Interviewer: The target is an excisionase-family DNA binding domain-containing protein from Bradyrhizobium, possibly just one domain of it: MNEELKTLLSRPTASIPDVDRVCFGLARQASYAAAKNGDIPTIKVGRSLFVPTVALRKILGIEVAA

The starting design is a 79-residue minibinder: SKNALGFIILVRIMIKEMKRAVKKGKANSRALRIARMWISLLEKQLKKDPNDKELKKLLKEMKKLLKKLIKIFRKMKKQ

Where do they meet?

Designer: The binder's first helix lays F7, L10, I13 and M14 on a hydrophobic patch formed by target F24, I40, I59 and L60. Its second helix adds I34, M37, W38 and L41, with R30 reaching target E4. All structures and substitution effects here are computed predictions, not measurements.

Interviewer: The starting design is our first reference, and each step is compared with the best so far. Binder L41, in the second helix, rests against target I62. Is predicted binding lower or higher after L41->V?

Designer: Lower. The variant cannot be placed on the target with confidence. Valine is shorter and less suited to a helix, and either may matter. L41 stays.

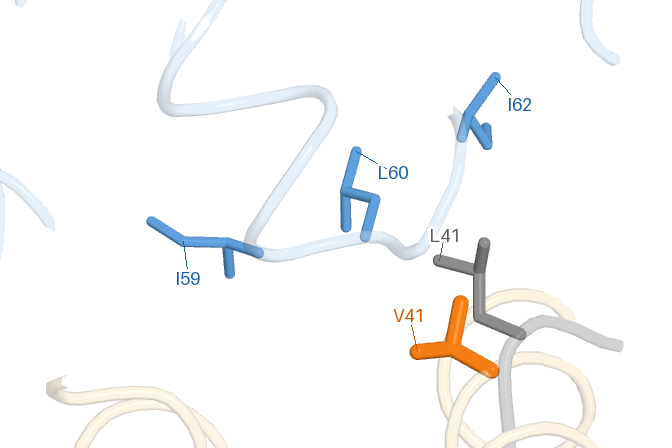
L41->V, with the old side chain gray, the new one orange, and target I59, L60 and I62 blue. Dashes in these pictures mark polar contacts in a single prediction; the description keeps to bonds found in a majority of the models.

Interviewer: Binder R30 forms a salt bridge with target E4 and a hydrogen bond to the backbone of target R21, while lying against that residue despite their like charges. Does R30->F make the binder less effective?

Designer: Yes, it is predicted to be less effective, and no reliable bound arrangement emerges. Phenylalanine can supply neither polar interaction, which probably explains the loss.

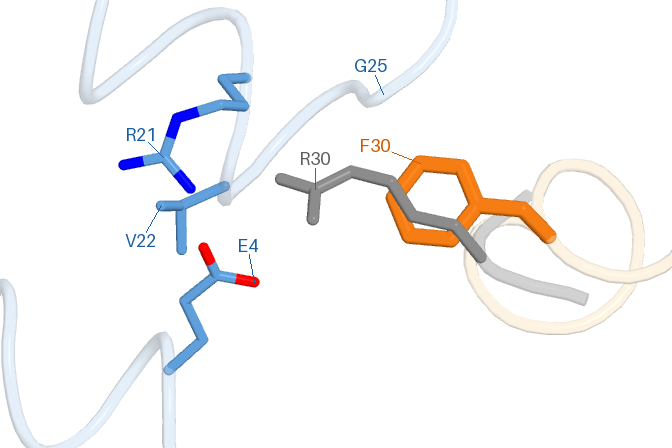
R30->F beside target E4, R21, V22 and G25.

Interviewer: M18, in the binder's first helix, has no lasting contact with the target. Does M18->L lose or gain affinity?

Designer: Neither, in the prediction. Leucine makes no lasting contact either. Elsewhere, target D39 trades binder I9 for L10 and I13, binder R33 pairs with target E4, and some packing on target I40 and F24 goes. These shifts seem to cancel, and M18 stays.

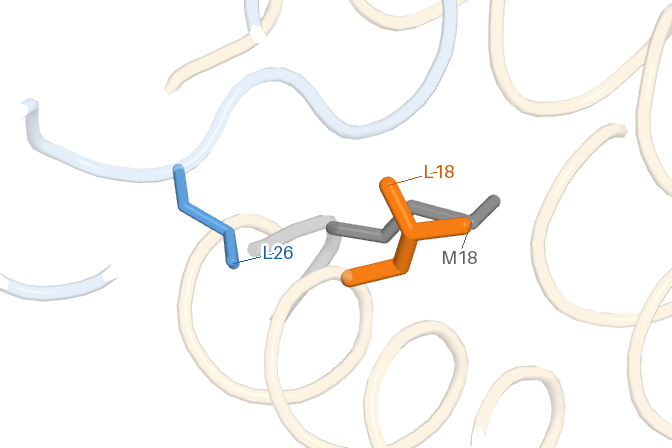
M18->L with target L26.

Interviewer: Binder F7 sits against target I59 and L60. Is the F7->N variant worse at binding than the reference?

Designer: Yes, it is modelled as worse, and its placement is uncertain. A small polar amide is presumably a poor cover for two hydrophobic side chains.

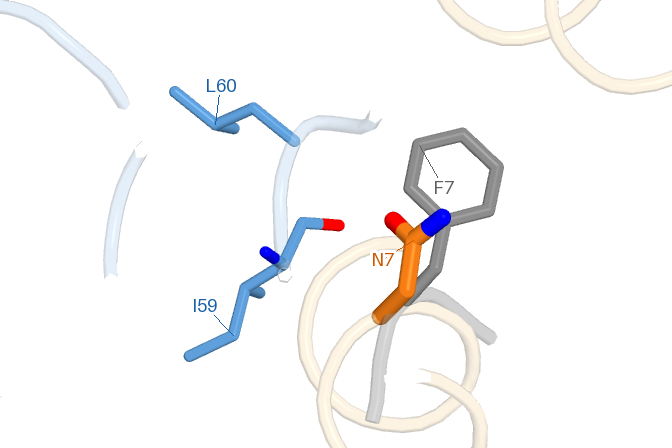
F7->N beside target I59 and L60.

Interviewer: In the first helix, binder L10 touches target F24, I40 and I59, and binder E17 touches target L26. What does L10->M/E17->N do to binding strength?

Designer: Predicted strength increases, and this becomes the reference. M10 still meets target F24 and I40, and exchanges I59 for C23, L56 and L60. N17 stays against target L26 and hydrogen-bonds to the backbone of F24, while binder R30 stops leaning on target R21. Flexible methionine may fit the hollow better, and asparagine offers a hydrogen-bond donor that glutamate lacks, but neither can be credited alone.

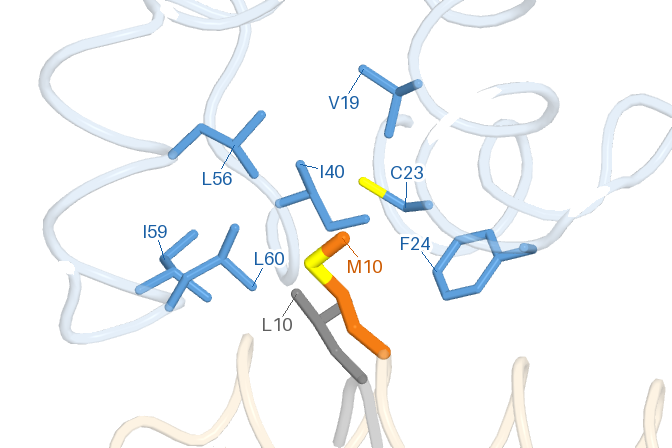
L10->M among target C23, F24, I40, L56, I59 and L60.

Interviewer: Binder W38 lies against target F24 and L60 and hydrogen-bonds to the backbone of target C23. Is binding lower or higher after W38->I?

Designer: Much lower, by prediction, with no dependable picture of the complex. Isoleucine has neither the broad ring nor its NH, so packing and a polar anchor are probably lost together.

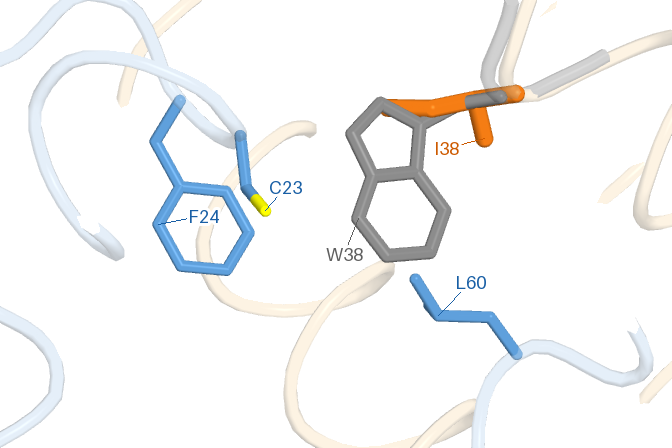
W38->I laid onto the earlier design's pose, with target C23, F24 and L60.

Interviewer: Binder R30 still engages target E4 and the R21 backbone. Does R30->D render the binder less effective?

Designer: Yes, weaker binding is expected. D30 finds no stable partner, and binder R20 is no longer near target R28. A negative charge might seem suited to target R21, but aspartate is short and may be repelled by target E4.

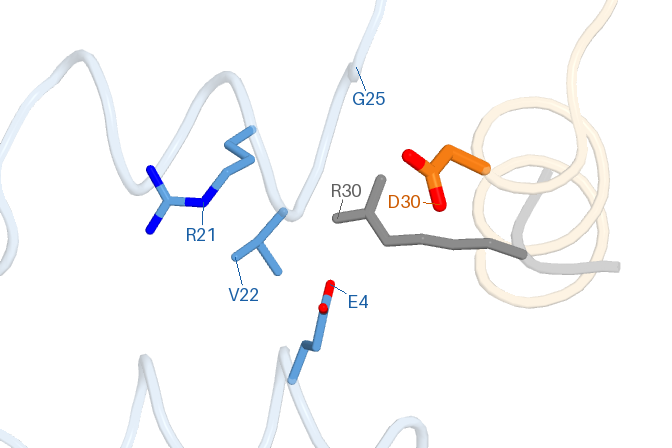
R30->D beside target E4, R21, V22 and G25.

Interviewer: Binder M10 nestles among target C23, F24, I40, L56 and L60, while R33, in the binder's second helix, grazes target N2. Does M10->I/R33->N lose or gain affinity?

Designer: It loses predicted affinity. I10 reaches only target F24, and N33 holds no contact. Binder I34 and M37 gain packing around target V22 and C23, but binder I13 leaves target F24, and binder L41 leaves target I62. Branched isoleucine may underfill the hollow, though the other substitution could contribute.

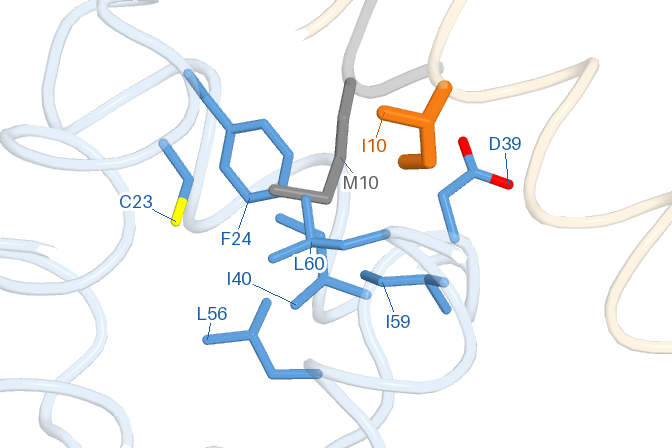
M10->I among target C23, F24, I40, L56 and L60.

Interviewer: In the first helix, binder F7 covers target I59 and L60, and binder R20 lies near the like charge of target R28. Is F7->I/R20->P worse at binding?

Designer: Yes, far worse as computed, with no trustworthy placement. Proline removes a possible repulsion but probably disrupts the helix, while isoleucine gives up the ring. This step cannot separate those effects.

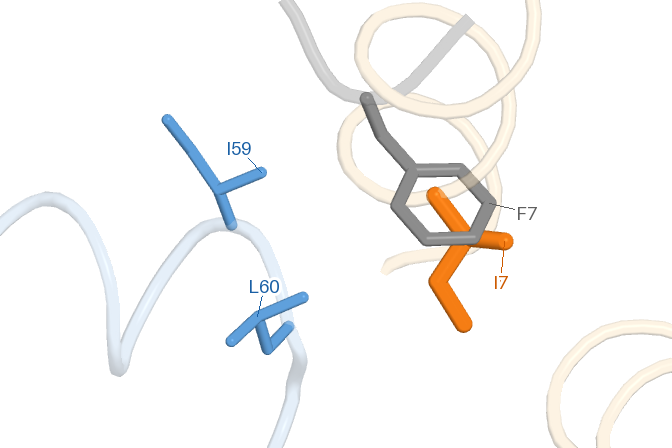
F7->I beside target I59 and L60.

Interviewer: In the reference, binder L41 touches target L60 and I62. How does L41->Y affect binding strength?

Designer: Modelled strength decreases. Tyrosine touches the same residues, and binder R20 moves away from target R28, so the contacts don't explain the loss.

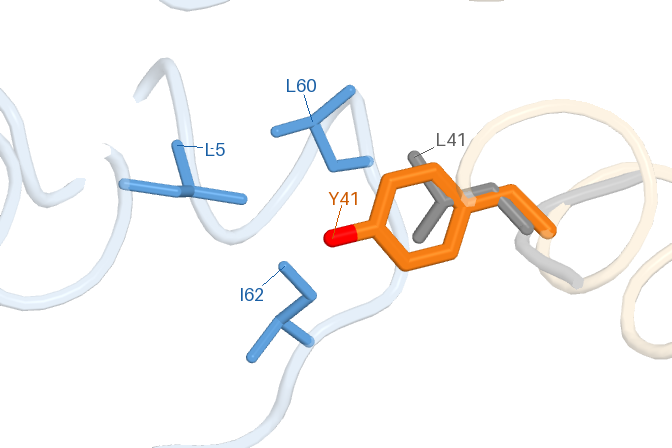
L41->Y beside target L5, L60 and I62.

Interviewer: Binder F7 rests on target I59 and L60, and binder N17 bonds to the target's F24 backbone and touches its L26. Is binding lower or higher after F7->I/N17->T?

Designer: Predicted binding is lower. I7 makes only a backbone-to-backbone hydrogen bond with target I59. T17 touches target L26 and A27 but lacks the bond to F24. Among other shifts, binder M10 moves from target I40 and L60 to I59. Lost ring packing and the missing bond could both matter.

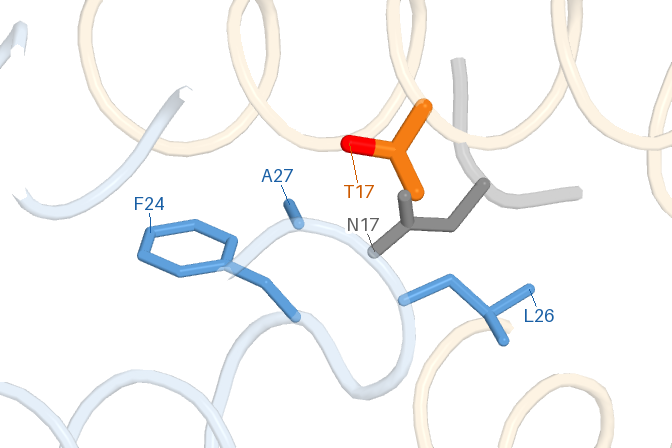
N17->T beside target F24, L26 and A27.

Interviewer: Binder L41 meets target L60 and I62, and a turn further along, binder Q45 brushes target I59, L60 and G61. Does L41->I/Q45->M make the binder less effective?

Designer: Yes, much less effective in the prediction. M45 settles against target L60, but I41 only skims it, and binder M10 loses target I40 and L60. As with valine, branching next to the backbone may fit position 41 poorly, although M45 may share the blame.

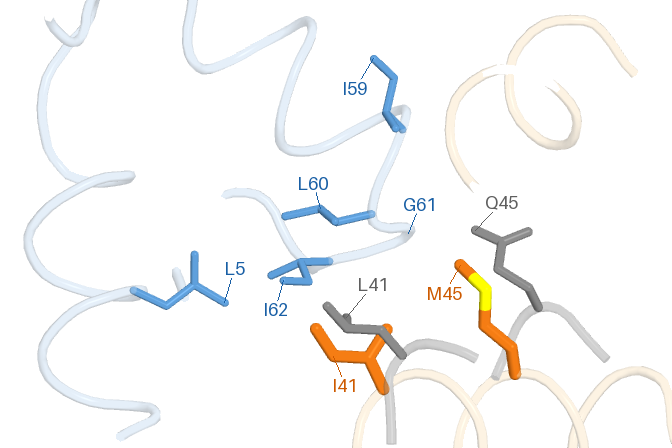
L41->I/Q45->M with target L5, I59, L60, G61 and I62.

Interviewer: K48, late in the binder's second helix, only just reaches target G61. Does K48->R lose or gain affinity?

Designer: No gain or loss is predicted. Arginine hydrogen-bonds to the target's G61 backbone, but at the rim, competition from water may leave that bond worth little. K48 stays.

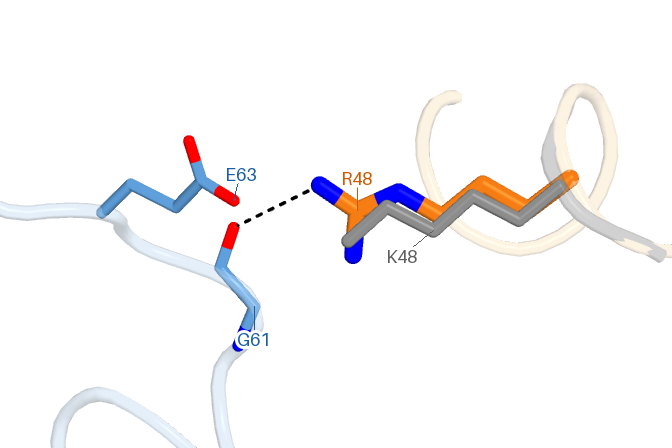
K48->R beside target G61 and E63.

Interviewer: I8, in the binder's first helix, makes no consistent target contact. Is I8->K worse at binding than the reference?

Designer: No, it is predicted to be better, and it is carried forward. Lysine makes no consistent contact either, so the interface offers no explanation. Perhaps a charged residue suits an exposed position better than a hydrophobic one.

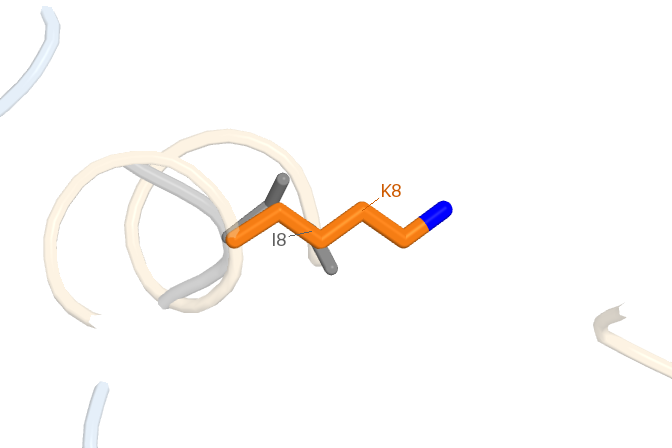
I8->K, with no target residue close enough to be drawn.

Interviewer: Binder R30 retains its salt bridge to target E4 and its bond to the target's R21 backbone. What is the impact of R30->H?

Designer: Computed binding strength decreases. Histidine keeps the backbone bond but loses the salt bridge. Taken with phenylalanine and aspartate, this suggests that the position needs a positive charge able to reach target E4.

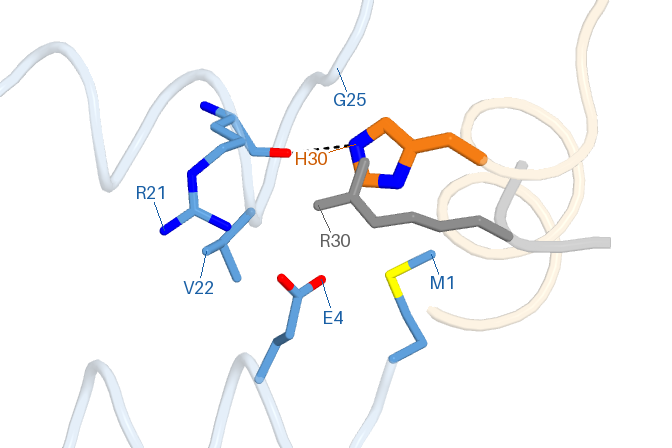
R30->H beside target M1, E4, R21, V22 and G25.

Interviewer: G6, in the binder's first helix, has only glancing contact with target D39 and I59. Is binding lower or higher after G6->A?

Designer: Higher, as modelled, and A6 joins the reference. Its methyl group rests on target I59, although binder M10 loses touch with target L60. Alanine probably fills a small gap and steadies the helix.

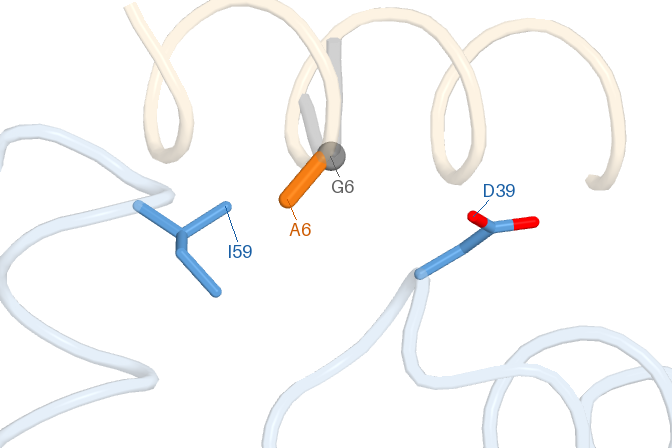
G6->A beside target D39 and I59.

Interviewer: Next door, binder F7 still covers target I59 and L60. Does F7->L render the binder less effective?

Designer: Yes, far weaker binding is predicted, and the variant has no well-defined position on the target. Hydrophobicity alone seems insufficient here, and the ring's size and flat shape probably matter.

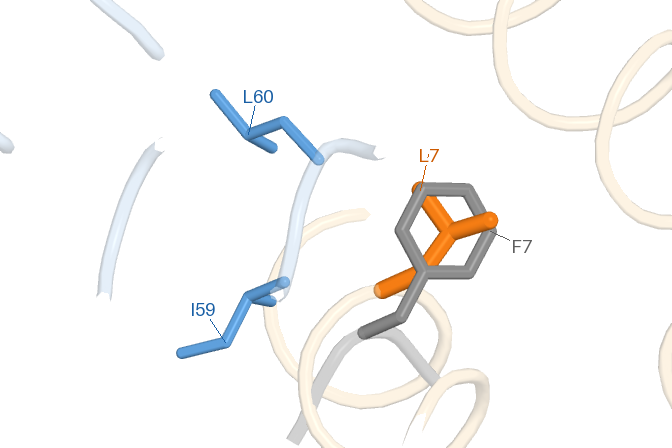
F7->L laid onto the earlier design's pose, with target I59 and L60.

Interviewer: Binder N17 bonds to the target's F24 backbone and touches its L26, while binder I34 lies against that same F24. Does N17->L/I34->W lose or gain affinity?

Designer: It loses a great deal of predicted affinity, and no convincing complex emerges. Leucine's side chain cannot make the hydrogen bond, and tryptophan may crowd target F24. Either could be responsible.

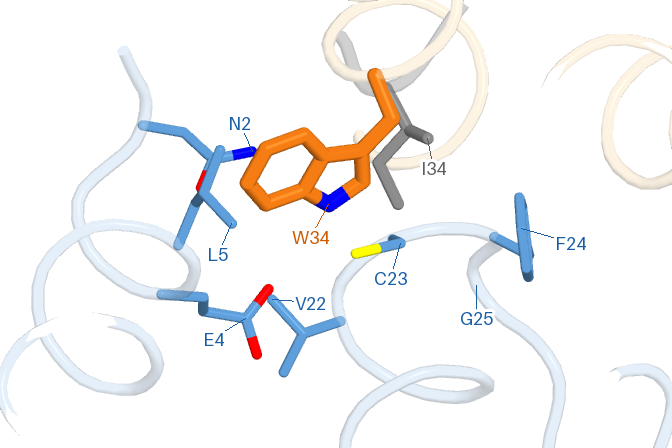
I34->W laid onto the earlier design's pose, with target residues including L5, V22, C23 and F24.

Interviewer: Which design is best overall?

Designer: The one carrying G6->A/I8->K/L10->M/E17->N, which ranks far above the start and has a confidently predicted interface: SKNALAFKIMVRIMIKNMKRAVKKGKANSRALRIARMWISLLEKQLKKDPNDKELKKLLKEMKKLLKKLIKIFRKMKKQ

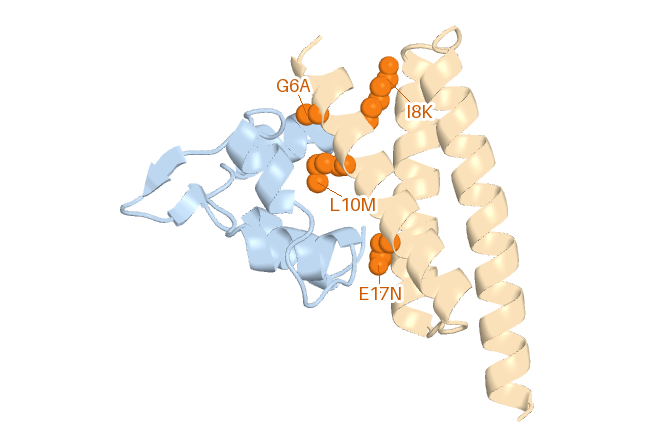
The whole final complex, with the target pale blue, the binder pale orange, and side chains that differ from the start as orange spheres.

Interviewer: What does this target want from a binder?

Designer: The predictions favor closely fitted hydrophobic cover over target F24, I40, L56, I59, L60 and I62. On the binder, that means aromatic rings at F7 and W38, leucine at 41 and a small alanine at 6, with I13, M14 and I34 surrounding target F24. Methionine at 10 and asparagine at 17 are favored as a pair.

Polar anchors accompany that packing. Binder N17 and W38 bond to the target's backbone at F24 and C23, and binder R30 supplies a long, positive side chain for target E4. Away from the interface, lysine is preferred to isoleucine at binder position 8.

The predictions argue against removing the binder's rings at 7 or 38, giving up the positive charge at 30, or putting a shorter or bulkier residue at 41. Proline at 20 and tryptophan at 34 are also suspect, though each appears only alongside another substitution.